Side-chain choices in a minibinder for a tetratricopeptide repeat protein

A surface that mixes hydrophobic, polar and charged side chains poses a chemical problem: a binder must cover the greasy parts without leaving polar groups cut off from both water and partners. Our target, a tetratricopeptide repeat protein from an uncultured Campylobacter species, presents such a surface to a helical binder of 90 residues. All the structures and binding changes here come from a computational model, and none is measured.

Target sequence: MYYKGIAGIEQNYKEAARLLKVTCDIGDPMACNNLGIMYNNGYGVKKDITKAVSCYKYACNKNNWRGCSSLGAYNIALGNKNTAVKYYKKACELGKNDSEAQNPSNKDFWQLTCELYKKLK

Starting binder: QTVVELAFEAFAEEPIQKAKKLADKLREALEEEEEGDEEDSEDSELIKIYLRYFAKFQARAGTNSPVLNQAFFLSQFSKFADRLLKNRKK

Predicted complex (target, then binder):
Amino acid sequence: MYYKGIAGIEQNYKEAARLLKVTCDIGDPMACNNLGIMYNNGYGVKKDITKAVSCYKYACNKNNWRGCSSLGAYNIALGNKNTAVKYYKKACELGKNDSEAQNPSNKDFWQLTCELYKKLK
Amino acid sequence: QTVVELAFEAFAEEPIQKAKKLADKLREALEEEEEGDEEDSEDSELIKIYLRYFAKFQARAGTNSPVLNQAFFLSQFSKFADRLLKNRKK
């Protein structure tokens, strides 16, 4: 309901994670990708990379380009170049016709995904 | 949805500061490679790509960039950069 500096920010993170869990459970792929980010960084939840990846996989399987890009980055971090290339390819292709990816506010992030695919393939 | 927006507004300062620190480390790594008379590696090329897109993100500072873009970028940038910096210590 209210917050005071850092304590309020932590409470907002916890509330956001709770809401993202509900929305992801309903099947919203963008909410699942965002929940994955929360688990990846420990925002509002304990850091849990396994849960983050599960969230990203759901989002990517529902053709959310950001979820696929997140899986690409995860696999680069593991050293799994061939797997990362497959996910970056899918993310780049999905975003080509995605109005959210093509929005000028977002296009650089999609272009980054495509450039990484091109470099690593 | 309002709580989600508030949480992601709080991301804006933290992700940017973390990304700046990682960018500085990556720039130092590139400078060391150039001084070491080494050829460009795949890691160096990837670092250059990330730094170019970080610069584009910073050039839009002061625009109404969605907070989710900042969190998304940081999550990918920091995880990738940490791996690249660890590989250079081998």

Every substitution is in the binder, and each candidate is made from and compared with the baseline, the best design so far.

In helix 3, binder Lys79 hydrogen-bonds to target Asn40, while binder Arg83 bonds to the backbone of target Ile76 and touches Ala77. Are K79I and R83Y together expected to increase affinity?

Result: No; little change is expected, and the baseline stays. Ile79 rests against target Asn40 and Tyr74, and Tyr83 against target Ala77. The new packing may roughly repay the lost hydrogen bonds.

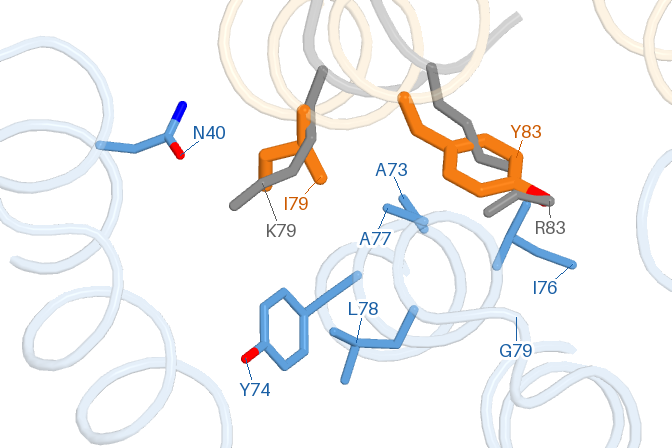
K79I and R83Y, with old side chains gray, new ones orange, and target residues including Asn40, Tyr74 and Ala77 blue. Each close-up shows one of several predicted models, with close polar atoms joined by dashes; the description keeps to bonds found in a majority of the models.

Binder Glu45, in helix 2, forms a salt bridge with target Lys119, and binder Phe73, in helix 3, lies against target Phe109 and Leu112. Weaker or stronger: the binder with E45K and F73L?

Result: Weaker, by prediction, so both are dropped. Lys45 finds no steady partner, and Leu73 reaches only target Phe109. Repulsion between the lysines, thinner hydrophobic cover, or both could be responsible.

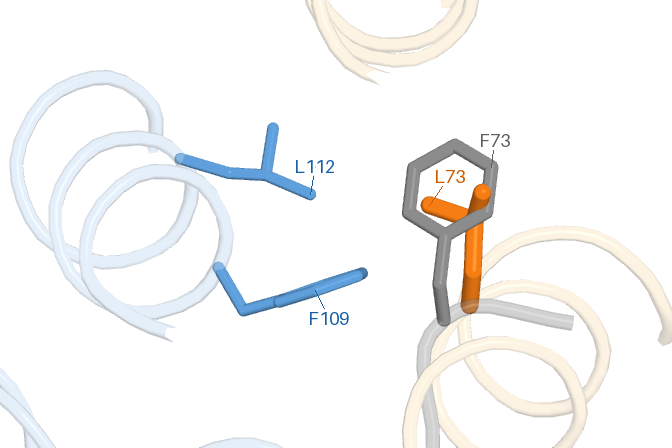
F73L beside target Phe109 and Leu112.

Binder Asn69, in helix 3, hydrogen-bonds to the target's Arg66, Asn106 and Ser105 backbone, and like binder Phe73 it touches target Phe109. Does N69Y with F73V weaken or strengthen the association?

Result: The model has it weakening, and the baseline stays. Tyr69 contacts target Arg66 and Phe109 without the hydrogen bonds, and Val73 makes no lasting contact. Either loss could explain the decline.

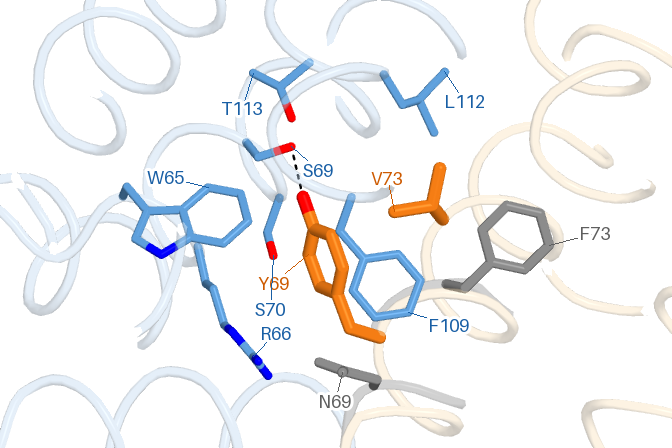
N69Y and F73V with target Arg66, Phe109 and Leu112.

Binder Lys56, in helix 2, lies against target Asp108. Is K56W expected to increase affinity?

Result: No; a decrease is expected, so lysine remains. Trp56 hydrogen-bonds to target Asp108, but the binder shifts, and its Tyr50 leaves target Leu112 and Leu116. The bulky ring probably costs more in displaced packing than its bond returns.

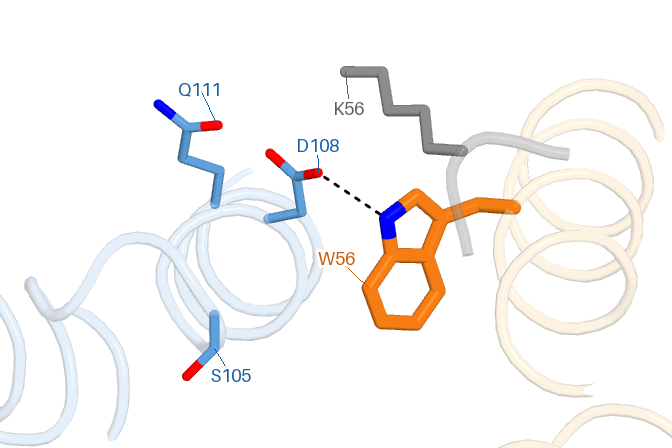
K56W with target Ser105, Asp108 and Gln111.

Pro66, in a binder loop, touches target Ser105. In helix 3, binder Gln76 bonds to target Ser69 and touches Ala73, while binder Lys79 bonds to target Asn40. Weaker or stronger: the binder with P66N, Q76N and K79M?

Result: Stronger, as computed, and this becomes the baseline. Asn76 now bonds to target Ser70, Met79 covers target Ala73 and Tyr74, and Asn66 only grazes the target. A shorter amide beside a flexible hydrophobic chain may fit this target helix better, though no single substitution can take the credit.

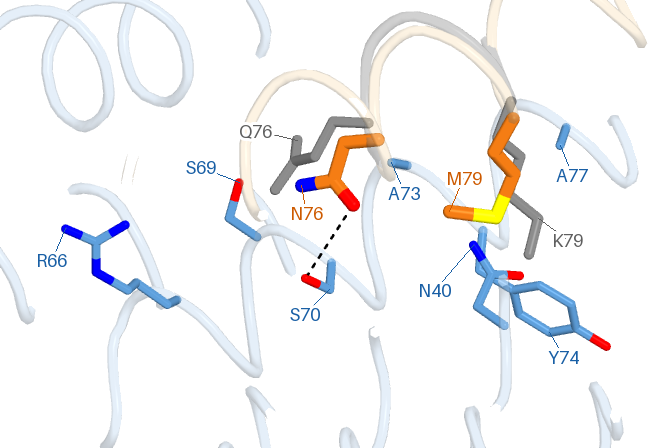
Q76N and K79M with target Ser70, Ala73 and Tyr74.

Binder Leu68, in helix 3, only brushes target Asn34 and Arg66. Does L68F weaken or strengthen the association?

Result: It is predicted to do neither, and the baseline stays. The ring settles against target Asn34, while binder helix 1 gains some contacts and loses others, perhaps an even exchange.

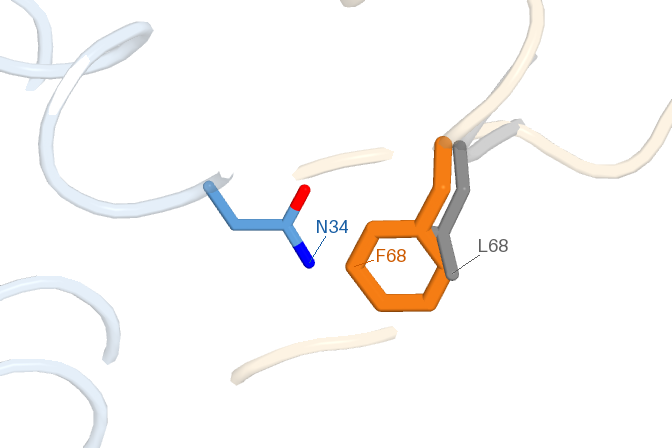
L68F beside target Asn34.

Return to binder Asn69, which bonds to the target's Arg66, Asn106 and Ser105 backbone. Is N69S expected to increase affinity?

Result: Yes, an increase is expected, and serine enters the baseline. It gives up the backbone bond but keeps those to target Arg66 and Asn106, along with the Phe109 contact. A small polar group may fit here more easily, which would also agree with the poorer showing of the candidate carrying tyrosine.

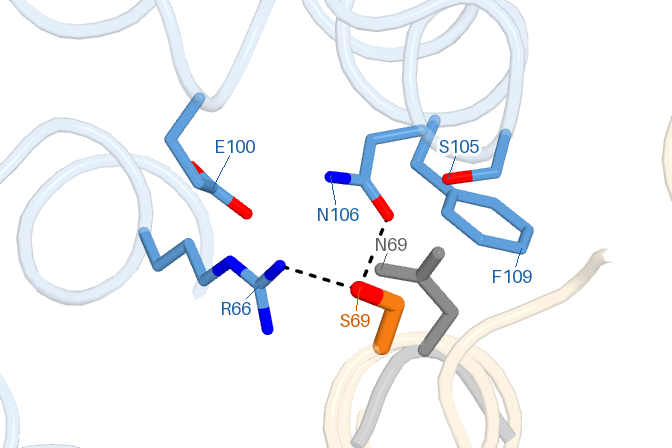
N69S among target Arg66, Glu100, Ser105, Asn106 and Phe109.

Binder Phe11, in helix 1, contacts target Ile9, Tyr13 and Tyr43. Binder Arg60, in helix 2, pairs with target Asp108 and bonds to the target backbone at Pro104 and Ser105. Weaker or stronger: the binder with F11M and R60K?

Result: Neither, in the model, so the baseline holds. Met11 retains only target Tyr13, and Lys60 only the salt bridge. The contacts do not explain why these losses cost so little.

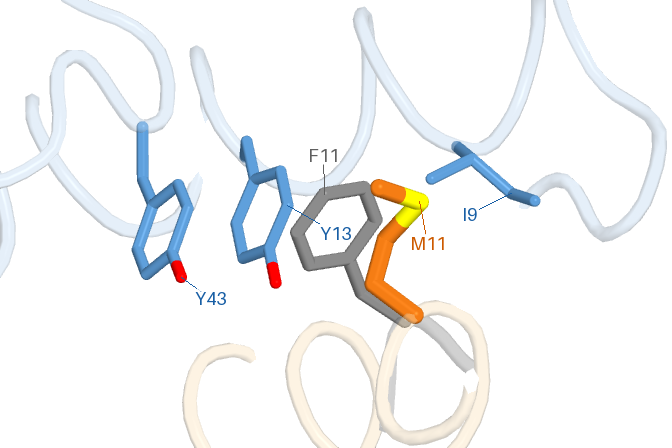
F11M with target Ile9, Tyr13 and Tyr43.

Binder Pro15, in helix 1, scarcely reaches target Tyr43. Does P15L weaken or strengthen the association?

Result: It strengthens the predicted association and is carried forward. Leu15 merely skims target Asn41, but binder Ala10 now meets target Tyr13, and binder Phe11 trades target Ile9 for Ile37. Proline cannot donate a backbone hydrogen bond, so replacing it may let the helix sit better.

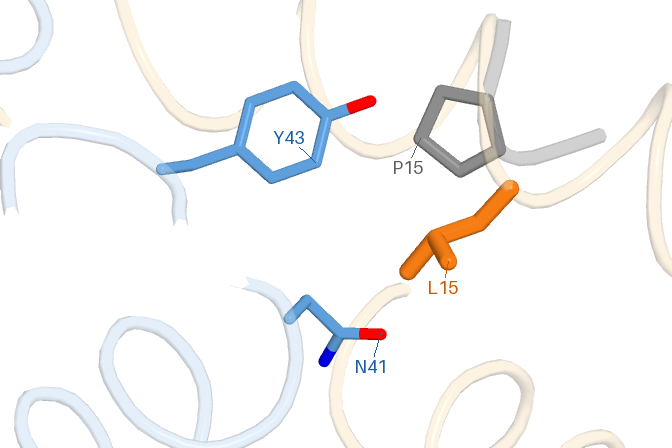
P15L near target Asn41 and Tyr43.

In helix 2, binder Glu42 and Glu45 form salt bridges with target Lys81 and Lys119, respectively. Are E42N and E45D expected to increase affinity?

Result: No; it should stay about the same, and neither is kept. Asp45 preserves its bridge, while Asn42 is left with glancing contact. The bridge to target Lys81 appears dispensable.

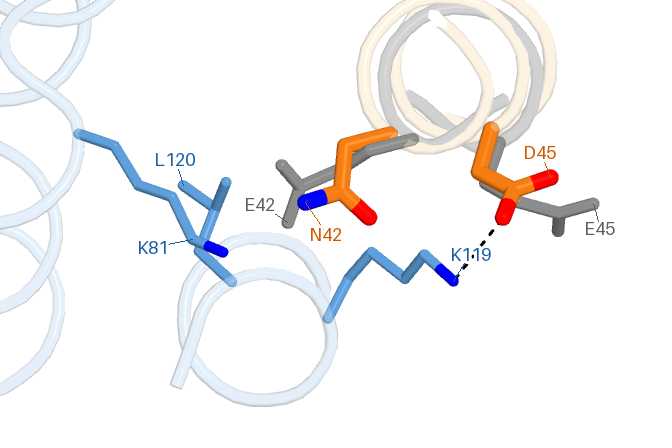
E42N and E45D with target Lys81, Lys119 and Leu120.

In helix 3, binder Phe72 sits among target Trp65, Arg66, Ser69 and Phe109, while binder Phe73 meets target Phe109 and Leu112. Weaker or stronger: the binder with F72Y and F73Y?

Result: Weaker, as modelled, so the baseline stays. Both rings keep their neighbours, and Tyr72 even bonds to target Ser69. These contacts offer no clear cause, though stripping water from an added hydroxyl may be costly.

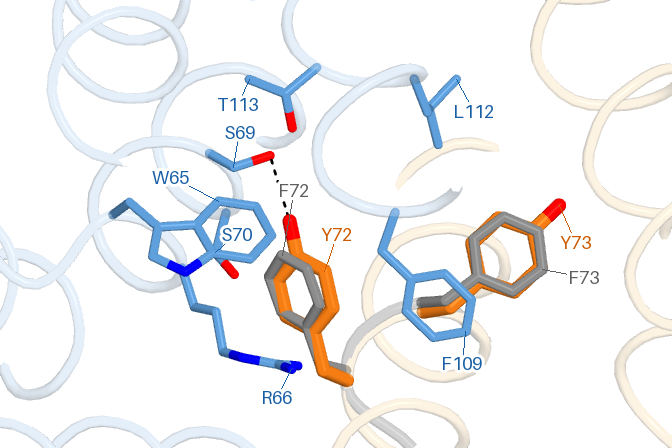
F72Y and F73Y with target Trp65, Ser69, Phe109 and Leu112.

Binder Phe11 now contacts target Ile37, Asn41 and Tyr43, and binder Leu68 still brushes target Asn34 and Arg66. Does F11M with L68F weaken or strengthen the association?

Result: It is computed to strengthen it, and both join the baseline. Met11 nestles against target Tyr13, Ile37 and Tyr43, and backbone hydrogen bonds link Met11 to target Tyr13 and Phe68 to target Arg66. Each substitution appeared earlier in a neutral candidate, so the gain may depend on their pairing or on the changed background.

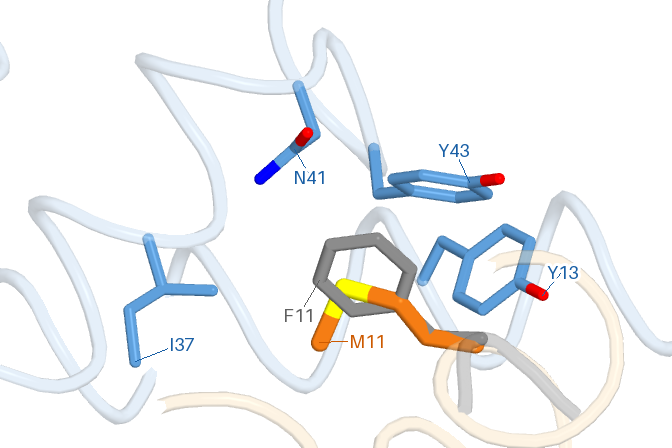
F11M with target Tyr13, Ile37, Asn41 and Tyr43.

Binder Phe72 leans on target Trp65, Arg66 and Ser69. Is F72G expected to increase affinity?

Result: No; no appreciable change is expected, and phenylalanine stays. Gly72 hardly meets the target, and contacts rearrange elsewhere. The ring may contribute less than its snug position suggests.

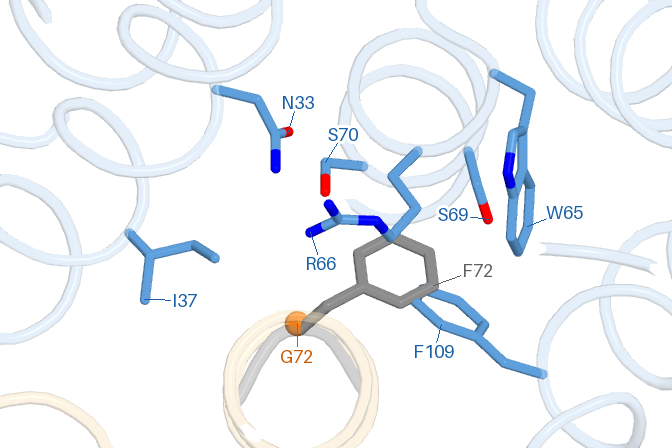
F72G with target Ile37, Trp65, Arg66, Ser69 and Phe109.

Binder Glu45 pairs with target Lys119, and binder Ser75, in helix 3, bonds to target Asn40 and Asn41. Weaker or stronger: the binder with E45Q and S75T?

Result: Neither, by prediction, and the baseline holds. Gln45 hydrogen-bonds to target Lys119, while Thr75 bonds to target Asn41 and touches Asn40. A neutral polar partner may be enough for that lysine.

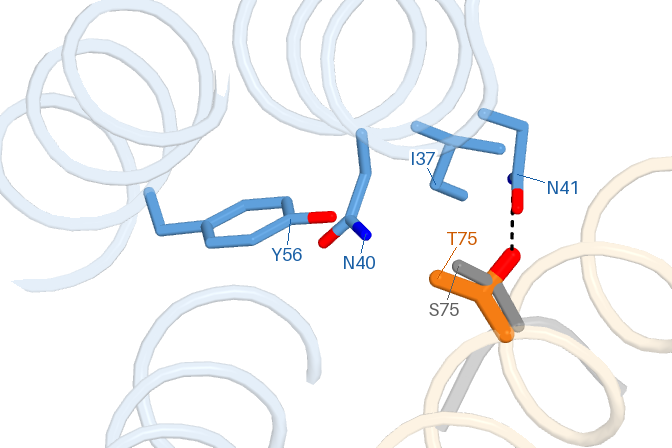
S75T with target Ile37, Asn40, Asn41 and Tyr56.

Binder Ala10, in helix 1, rests on target Tyr13. Does A10S weaken or strengthen the association?

Result: It does neither in the model, so alanine remains. Serine keeps the same contact, and its hydroxyl finds no bonding partner on the target, which may be why nothing is gained.

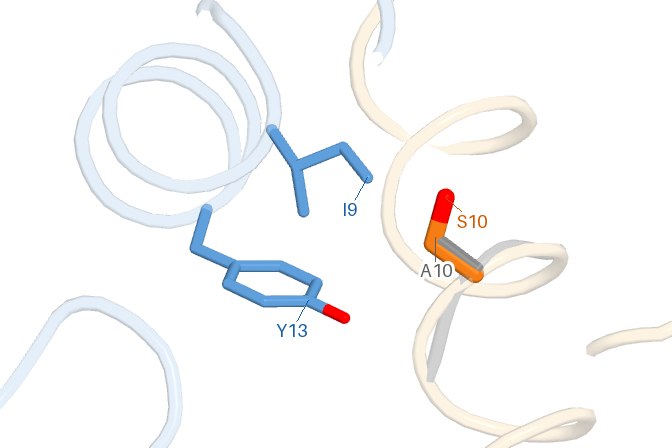
A10S beside target Ile9 and Tyr13.

Binder Leu6 in helix 1 touches target Tyr2, binder Arg52 in helix 2 pairs with target Glu115, and binder Gln70 in helix 3 grazes target Phe109. Are L6Q, R52K and Q70V expected to increase affinity?

Result: No; little change is expected, and none is kept. Gln6 leaves target Tyr2, Lys52 keeps the salt bridge, and Val70 closes on target Phe109. Loss and gain may cancel.

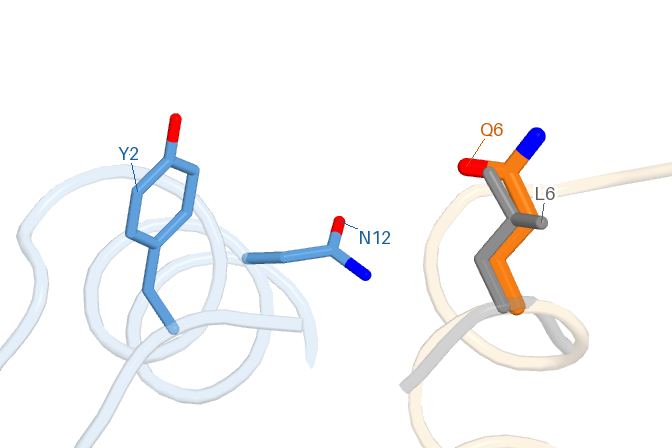
L6Q with target Tyr2 and Asn12.

The best design is therefore the baseline reached with F11M and L68F, which also carries P15L, P66N, N69S, Q76N and K79M. Its predicted binding is far better than that of the starting design.

Final binder: QTVVELAFEAMAEELIQKAKKLADKLREALEEEEEGDEEDSEDSELIKIYLRYFAKFQARAGTNSNVFSQAFFLSNFSMFADRLLKNRKK

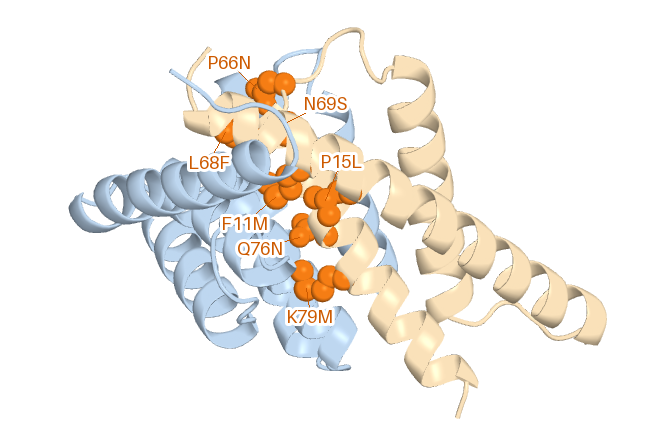
The final complex, with the target pale blue, the binder pale orange, and side chains that differ from the start as orange spheres.

What, then, does this target want? The predictions favor hydrophobic cover for target Phe109, Leu112 and Leu116, supplied by binder Tyr50, Tyr53, Phe57 and Phe73. They favor a small hydrogen-bonding residue at binder position 69 and leucine over proline at 15. With support only from combined substitutions, they also favor a short amide at binder position 76 facing target Ser70, methionines at 79 and 11 against target tyrosines, and phenylalanine at 68.

Binder position 45 appears to accept an acidic or neutral polar partner for target Lys119, and positions 10, 42 and 72 tolerate serine, asparagine and glycine, respectively. The predictions argue against tryptophan at binder position 56. Less certainly, because these changes never came alone, they also argue against lysine at 45, tyrosine at 69 or 72, and a smaller or more polar replacement for Phe73.